User: The target is bacterial acireductone dioxygenase: MASVQIFNDEITTDDLPKIRLFLENQGIAFGTFTSNEVVKKLIVERSPSEEARKVMIEQFPSEIARFSQKSGYRADVVCFYPELSHLEFILNKFGSIHYHFEHEFWYFIDGAARFGFCGKEGTKFEVTVNAGEFLQVPEGIWQWFSLTPEKVMKAIRFFYTDHLVQPRMPVIL

The starting nanobody, numbered sequentially, is: QVQLVESGGGLVQAGGSLRLSCAASGSIDLFLLMGWYRQAPGKQRELVAAIHDNGRLNYADSVKGRFTLSRDNAKNTVYLQMNSLKPEDTAVYYCNVLIYARYWGQGTQVTVSS

Computed backbone of the complex, before any changes:
Amino acid sequence: MASVQIFNDEITTDDLPKIRLFLENQGIAFGTFTSNEVVKKLIVERSPSEEARKVMIEQFPSEIARFSQKSGYRADVVCFYPELSHLEFILNKFGSIHYHFEHEFWYFIDGAARFGFCGKEGTKFEVTVNAGEFLQVPEGIWQWFSLTPEKVMKAIRFFYTDHLVQPRMPVIL
Amino acid sequence: QVQLVESGGGLVQAGGSLRLSCAASGSIDLFLLMGWYRQAPGKQRELVAAIHDNGRLNYADSVKGRFTLSRDNAKNTVYLQMNSLKPEDTAVYYCNVLIYARYWGQGTQVTVSS
């Protein structure tokens, strides 16, 4: 079940209507989706095969149609688990503050992830999202990624290449 | 739209008491926090006391034991009882409600003379 922590005020909430309303005010779409039985049957402990990943992505025809109208479209299945080779290197890369020139859609299918944001009026917050939930992250919002202690997360991601920016100097949060 | 109406500020001698009120109008059904902040001249705005949507109370260390935050749920009103006031409590006190965005009152001046 999702949660939001607002650091400025030491607030934590797991009330989904409050989470949705807060995130929407920050330009972040959040919600739940109906379980897809094809996707669920393809989830494995580690990484699905390339063929399984393709089948998983194909279960999201609306997102494919929406994103494929613009050049640079990509879709993938992001898989993290504790034994993944180079996991800490990958987490350090995504854990650094960055933003994208284009929006991204994330559908979480296994485990959990944390997305930190620096949003409107200097509001600093973190969203923990779980399997069965989605995020749409807008272009231009400063963000960082991390995992829960279990270090398990699988998600289907729709995005665009060549649109990630990392700061040349540290951003103070 | 949420509107906040503050009252109760003023001038008081050190050691005295004041009671601030903040009445909220409009929909606050999904509030996350209600409370009081203050800003003294030349300083940044700081938390004084807040009540969270789960009933948890939070006080700044500088006011613990002297200030008491309470809420009248039926009136959507929060109160700040300020006892044993000190000159360093002199500030503009702002009511704050956090829902999806922050709403602030107009501010009420509290002046504590030595």
């Amino acid at each position: 079940m999702a949660s939001v922590q607002i650091f400025n005020d030491e607030i934590t909430t797991d009330d989904l209507p409050k989470i949705r309303l807060f995130l929407e005010n920050q330009g972040i779409a959040f919600g739940t989706f109906t379980s897809n039985e094809v996707v669920k049957k393809l989830i494995v402990e580690r990484s699905p095969s390339e063929e399984a990943r393709k089948v998983m992505i194909e279960q999201f025809p609306s997102e494919i149609a929406r994103f494929s109208q613009k050049s640079g479209y990509r879709a993938d299945v992001v898989c993290f688990y504790p034994e993944l080779s180079h996991l800490e290197f990958i987490l350090n890369k995504f854990g650094s503050i960055h933003y994208h020139f284009e929006h991204e859609f994330w559908y979480f299918i296994d485990g959990a992830a944390r997305f930190g944001f620096c949003g409107k009026e200097g509001t600093k917050f973190e969203v923990t999202v779980n399997a069965g939930e989605f995020l749409q992250v807008p272009e231009g919002i400063w963000q960082w990624f991390s995992l829960t202690p279990e270090k398990v997360m699988k998600a289907i991601r729709f995005f665009y290449t060549d649109h990630l920016v990392q700061p040349r100097m540290p951003v103070i949060l | 739209q949420v509107q906040l109406v503050e009252s109760g500020g003023g001038l008081v001698q050190a050691g005295g008491s004041l009671r601030l009120s903040c009445a909220a109008s409009g929909s606050i059904d999904l509030f996350l926090l209600m409370g009081w902040y203050r800003q003294a001249p030349g300083k940044q705005r700081e938390l004084v006391a807040a009540i969270h949507d789960n009933g948890r109370l939070n006080y700044a260390d500088s006011v613990k034991g002297r200030f008491t935050l309470s809420r009248d749920n039926a009136k959507n009103t929060v109160y700040l009882q300020m006892n044993s006031l000190k000159p360093e409590d002199t500030a503009v006190y702002y009511c704050n409600v956090l829902i999806y965005a922050r709403y602030w009152g107009q501010g009420t001046q509290v002046t504590v003379s030595s």

Reply: All structures and binding effects here are computed predictions, not measurements.

User: The first round makes L98Y in the binder's CDR3, where leucine only grazes target I6, D9 and I11. What happens?

Reply: It ranks higher and becomes the template, the design that further mutations build on. Y98 packs against target D9 and I11, probably filling space that leucine leaves open.

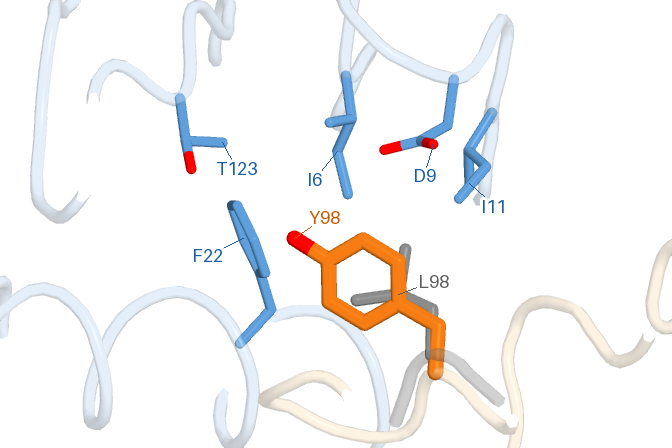
L98Y near target I6, D9, I11 and F22, with the old side chain gray, the new one orange and target residues blue. In every panel, a dashed line is a polar contact in that particular model; the text goes by what most predictions agree on, which may be fewer bonds.

User: What about L32V with D53N? In CDR1, L32 rests against target I11, T13 and K18; in CDR2, D53 forms a salt bridge with that lysine.

Reply: The pair ranks far lower, so the template stays. No reliable binding pose emerges. Shortening the leucine or removing the charge could be responsible.

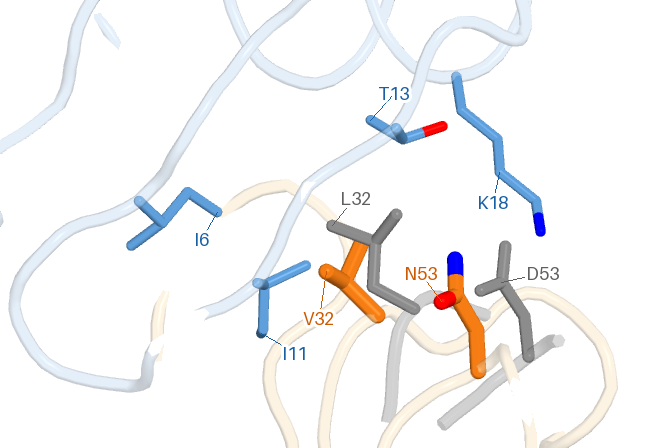
L32V and D53N near target I11, T13 and K18.

User: And Y98N with Y100L? Y98 contacts target D9 and I11, while Y100 lies against target L21 and N25, its backbone hydrogen-bonding to the latter.

Reply: This is predicted to be very harmful and is dropped. The binder cannot be placed confidently, perhaps because two broad aromatic surfaces vanish together.

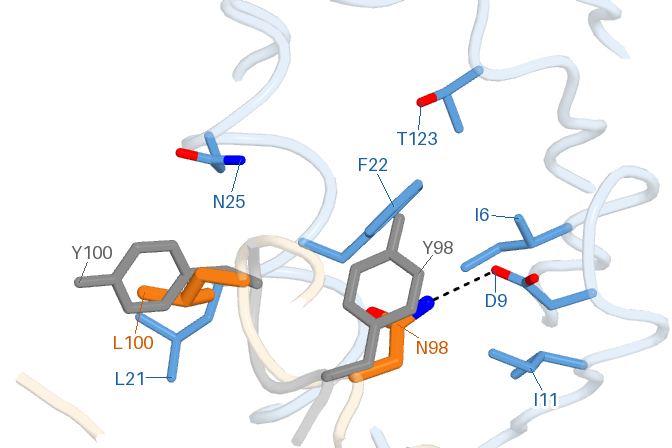
Y98N and Y100L with target D9, I11, L21 and N25.

User: How do L32R and D53G fare, replacing the leucine on target I11, T13 and K18 and the aspartate paired with K18?

Reply: They are far inferior by the score, and the template stands. The pose is uncertain, but adding a positive charge and removing a negative one near target K18 plausibly creates repulsion.

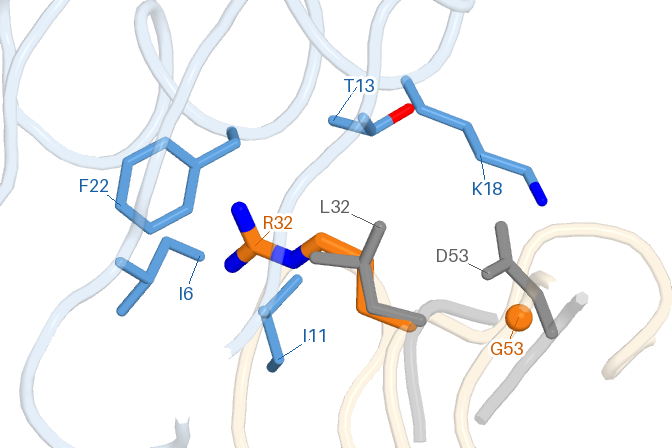
L32R and D53G, overlaid on the earlier design's pose, near target I11, T13 and K18.

User: Suppose L32D comes with R56Y. L32 touches target I11, T13 and K18, and CDR2's R56 hydrogen-bonds to the backbone of target E10.

Reply: That variant ranks much lower and is discarded, with no dependable pose. Aspartate may sit poorly beside the target's hydrophobic I11, and tyrosine may not reproduce arginine's bond.

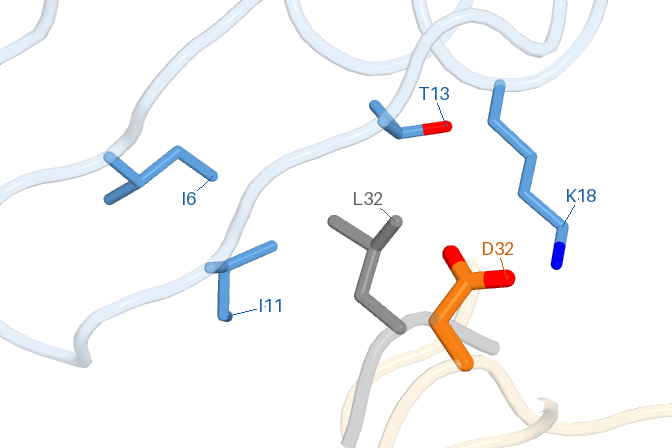
L32D, overlaid on the earlier design's pose, beside target I11, T13 and K18.

User: What does L32V do alone, at that same contact with target I11, T13 and K18?

Reply: It is predicted to be very harmful even alone, so L32 stays. Again no convincing pose appears. Valine is hydrophobic but shorter and branched nearer the backbone, suggesting that leucine's reach and shape matter.

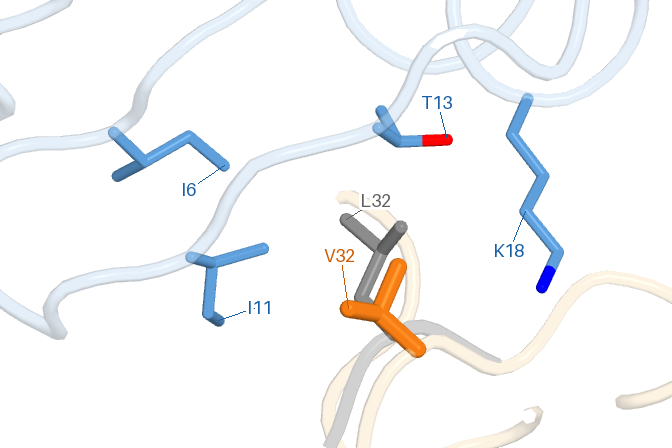
L32V among target I6, I11, T13 and K18.

User: CDR2's H52 leans on target I11. What comes of H52F?

Reply: It is predicted to be harmless, ranking about the same, and the template keeps H52. F52 also packs against target I11, so one ring apparently substitutes for the other without adding anything.

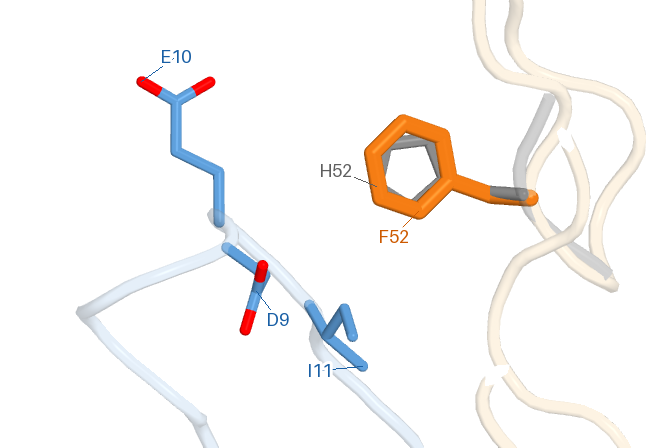
H52F beside target D9, E10 and I11.

User: Take F31W with I99V. The backbone of CDR1's F31 hydrogen-bonds to target K18, and CDR3's I99 just brushes target L21.

Reply: The modelled interface improves, and both enter the template. W31 and V99 make the same contacts as before, while binder Y98 gains packing against target I6 and F22. A subtle repositioning is possible, but the mutated residues' own contacts don't explain the gain.

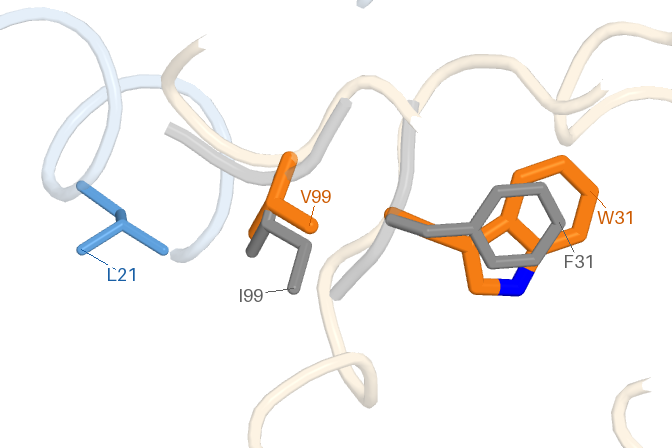
F31W and I99V with target L21.

User: What about H52Y and R102K? H52 now only skims target D9, E10 and I11, and CDR3's R102 forms a salt bridge with that D9.

Reply: The pair is superior by the score and carries forward. Y52 packs against target E10 and I11 and hydrogen-bonds to the backbone of D9, while K102 preserves the salt bridge. Since phenylalanine brought no gain, the hydroxyl may be what helps, though neither mutation is tested alone.

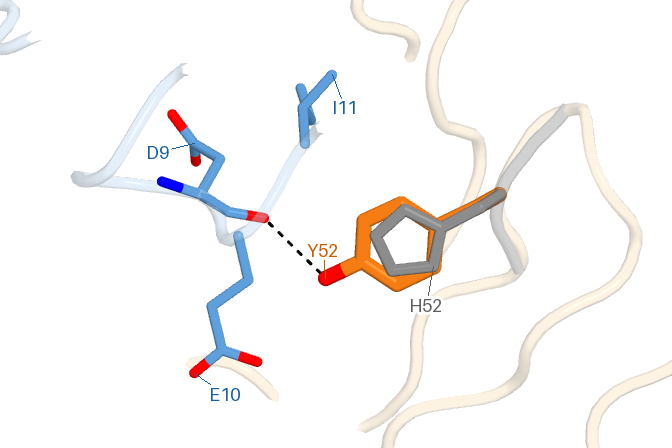
H52Y alongside target D9, E10 and I11.

User: How about L33M with A101K? CDR1's L33 sits against target I11, and CDR3's A101 hardly reaches target N25.

Reply: Together they are predicted to be helpful, and they join the template. M33 contacts both D9 and I11 on the target, while K101 stays marginal. Methionine's longer, flexible chain may fit better, but the credit belongs to the pair.

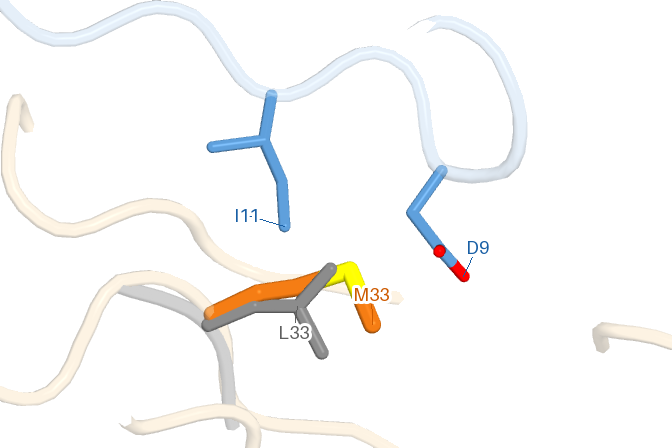
L33M next to target D9 and I11.

User: And N58H with Y98H? In this template, CDR2's N58 hydrogen-bonds to target E10, and Y98 nestles against target I6, D9, I11 and F22.

Reply: The modelled interface deteriorates, so neither is kept. H58 loses the hydrogen bond and scarcely meets target E10, while H98 packs only against target I11 and F22. Either loss could account for the decline.

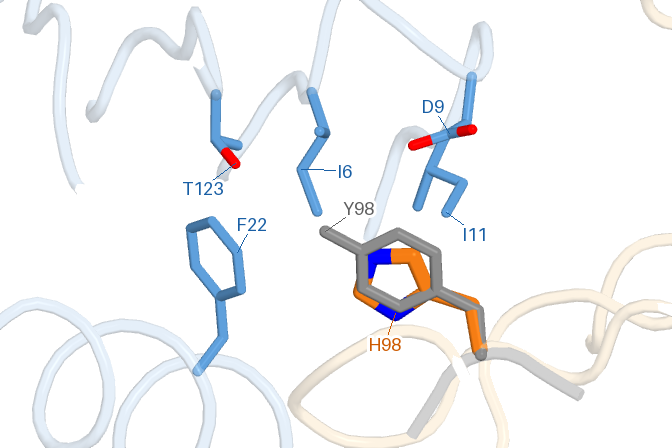
Y98H amid target I6, D9, I11 and F22.

User: D53 has its salt bridge to target K18. What does D53F do?

Reply: It ranks far lower, and the template retains D53. F53 lies against target T13 and K18 but cannot pair with the charge. Binder L32 also loses its packing with target T13, and Y98 with target I6 and F22, so the salt bridge probably helps seat the wider interface.

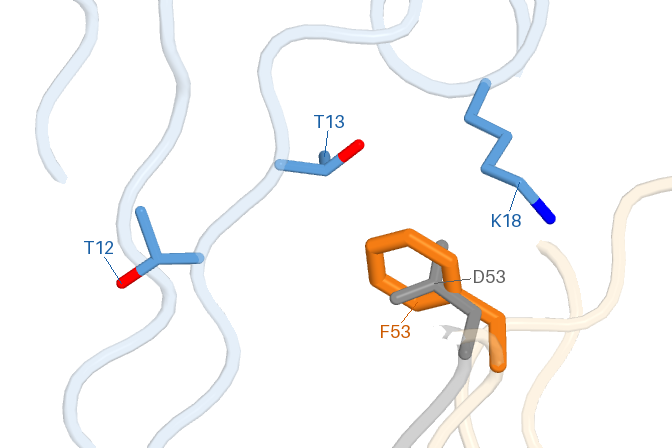
D53F near target T12, T13 and K18.

User: Consider L30Y and L32Q in CDR1. L30 covers target P17, K18 and L21, and L32 meets target I11, T13 and K18.

Reply: The result is far inferior by the score and is set aside. Both new residues keep those neighbours, although binder Y98 loses its packing with target F22. The contacts explain little; burying polar glutamine or accommodating bulky tyrosine may be costly.

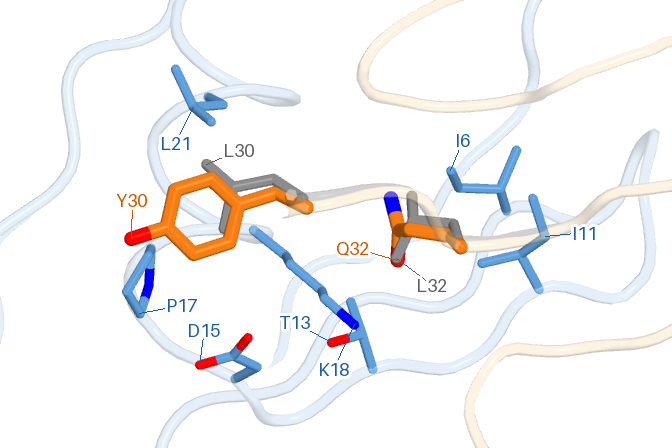
L30Y and L32Q with target I11, T13, P17, K18 and L21.

User: What follows from Y98S with K102R? Y98 touches target I6, D9, I11 and F22, and K102 pairs with the charge of that D9.

Reply: The design ranks lower, leaving the template unchanged. R102 keeps the salt bridge and packs against target D9, but S98 makes only glancing contact with target D9 and I11. Losing the ring is the likelier cause.

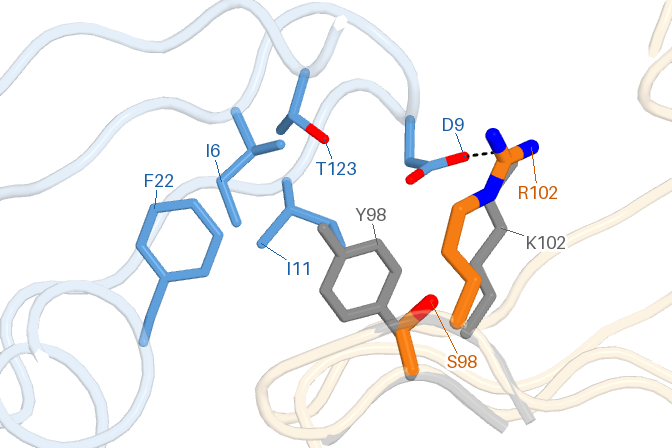
Y98S and K102R near target I6, D9, I11 and F22.

User: And L30I with W31Y? L30 rests on target P17, K18 and L21, and W31's backbone hydrogen-bonds to that lysine.

Reply: The modelled interface deteriorates sharply, and the template holds. Y31 keeps the backbone bond, but I30 packs only against target K18. Binder D53 gains a hydrogen bond to target T13, while framework Y37 loses its bond to target D9. Isoleucine's different branching may shift the binder, though W31Y could contribute.

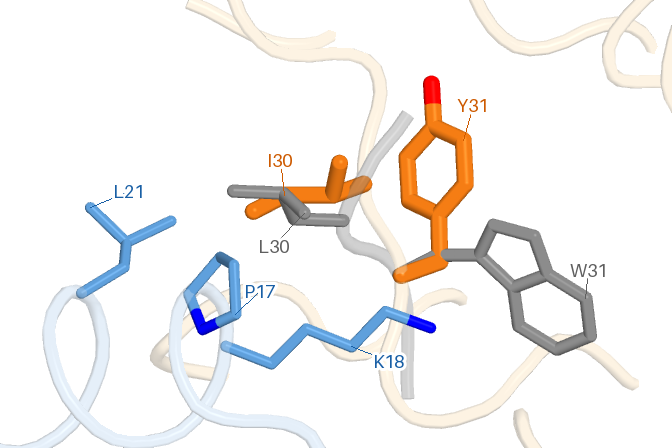
L30I and W31Y beside target P17, K18 and L21.

User: Which design is best overall?

Reply: The template carrying F31W, L33M, H52Y, L98Y, I99V, A101K and R102K ranks far higher than the start and has a confidently predicted interface: QVQLVESGGGLVQAGGSLRLSCAASGSIDLWLMMGWYRQAPGKQRELVAAIYDNGRLNYADSVKGRFTLSRDNAKNTVYLQMNSLKPEDTAVYYCNVYVYKKYWGQGTQVTVSS

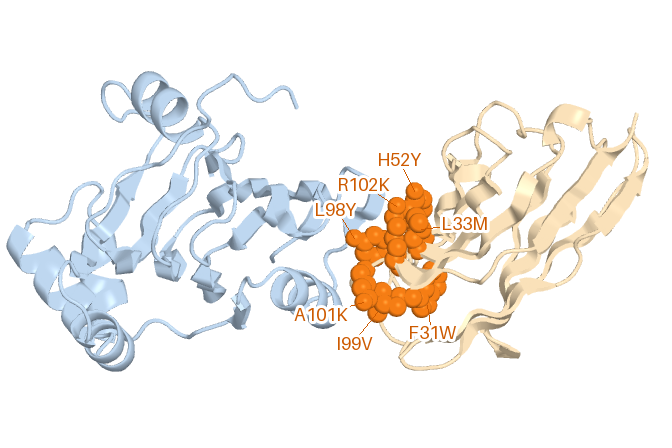
The whole final complex, with the target pale blue, the binder pale orange and side chains that differ from the start as orange spheres.

User: What does this target want from a binder?

Reply: The predictions favor close packing around target I11, flanked by complementary charges. On the binder, that means leucine at 32, a hydrophobic chain such as methionine at 33, and tyrosines at 52 and 98. Binder L30 and Y100 cover the target helix around L21.

Target K18 is best met by the acidic D53 and the backbone of binder position 31. Target D9 takes lysine or arginine at 102, plus hydrogen bonds from binder Y37 and Y52, while target E10 bonds with binder R56 and N58.

The predictions argue most directly against shortening L32 or trading D53's charge for a hydrophobic ring. Paired mutations also suggest avoiding polar or charged residues at 32, smaller side chains at 98, and replacements for L30.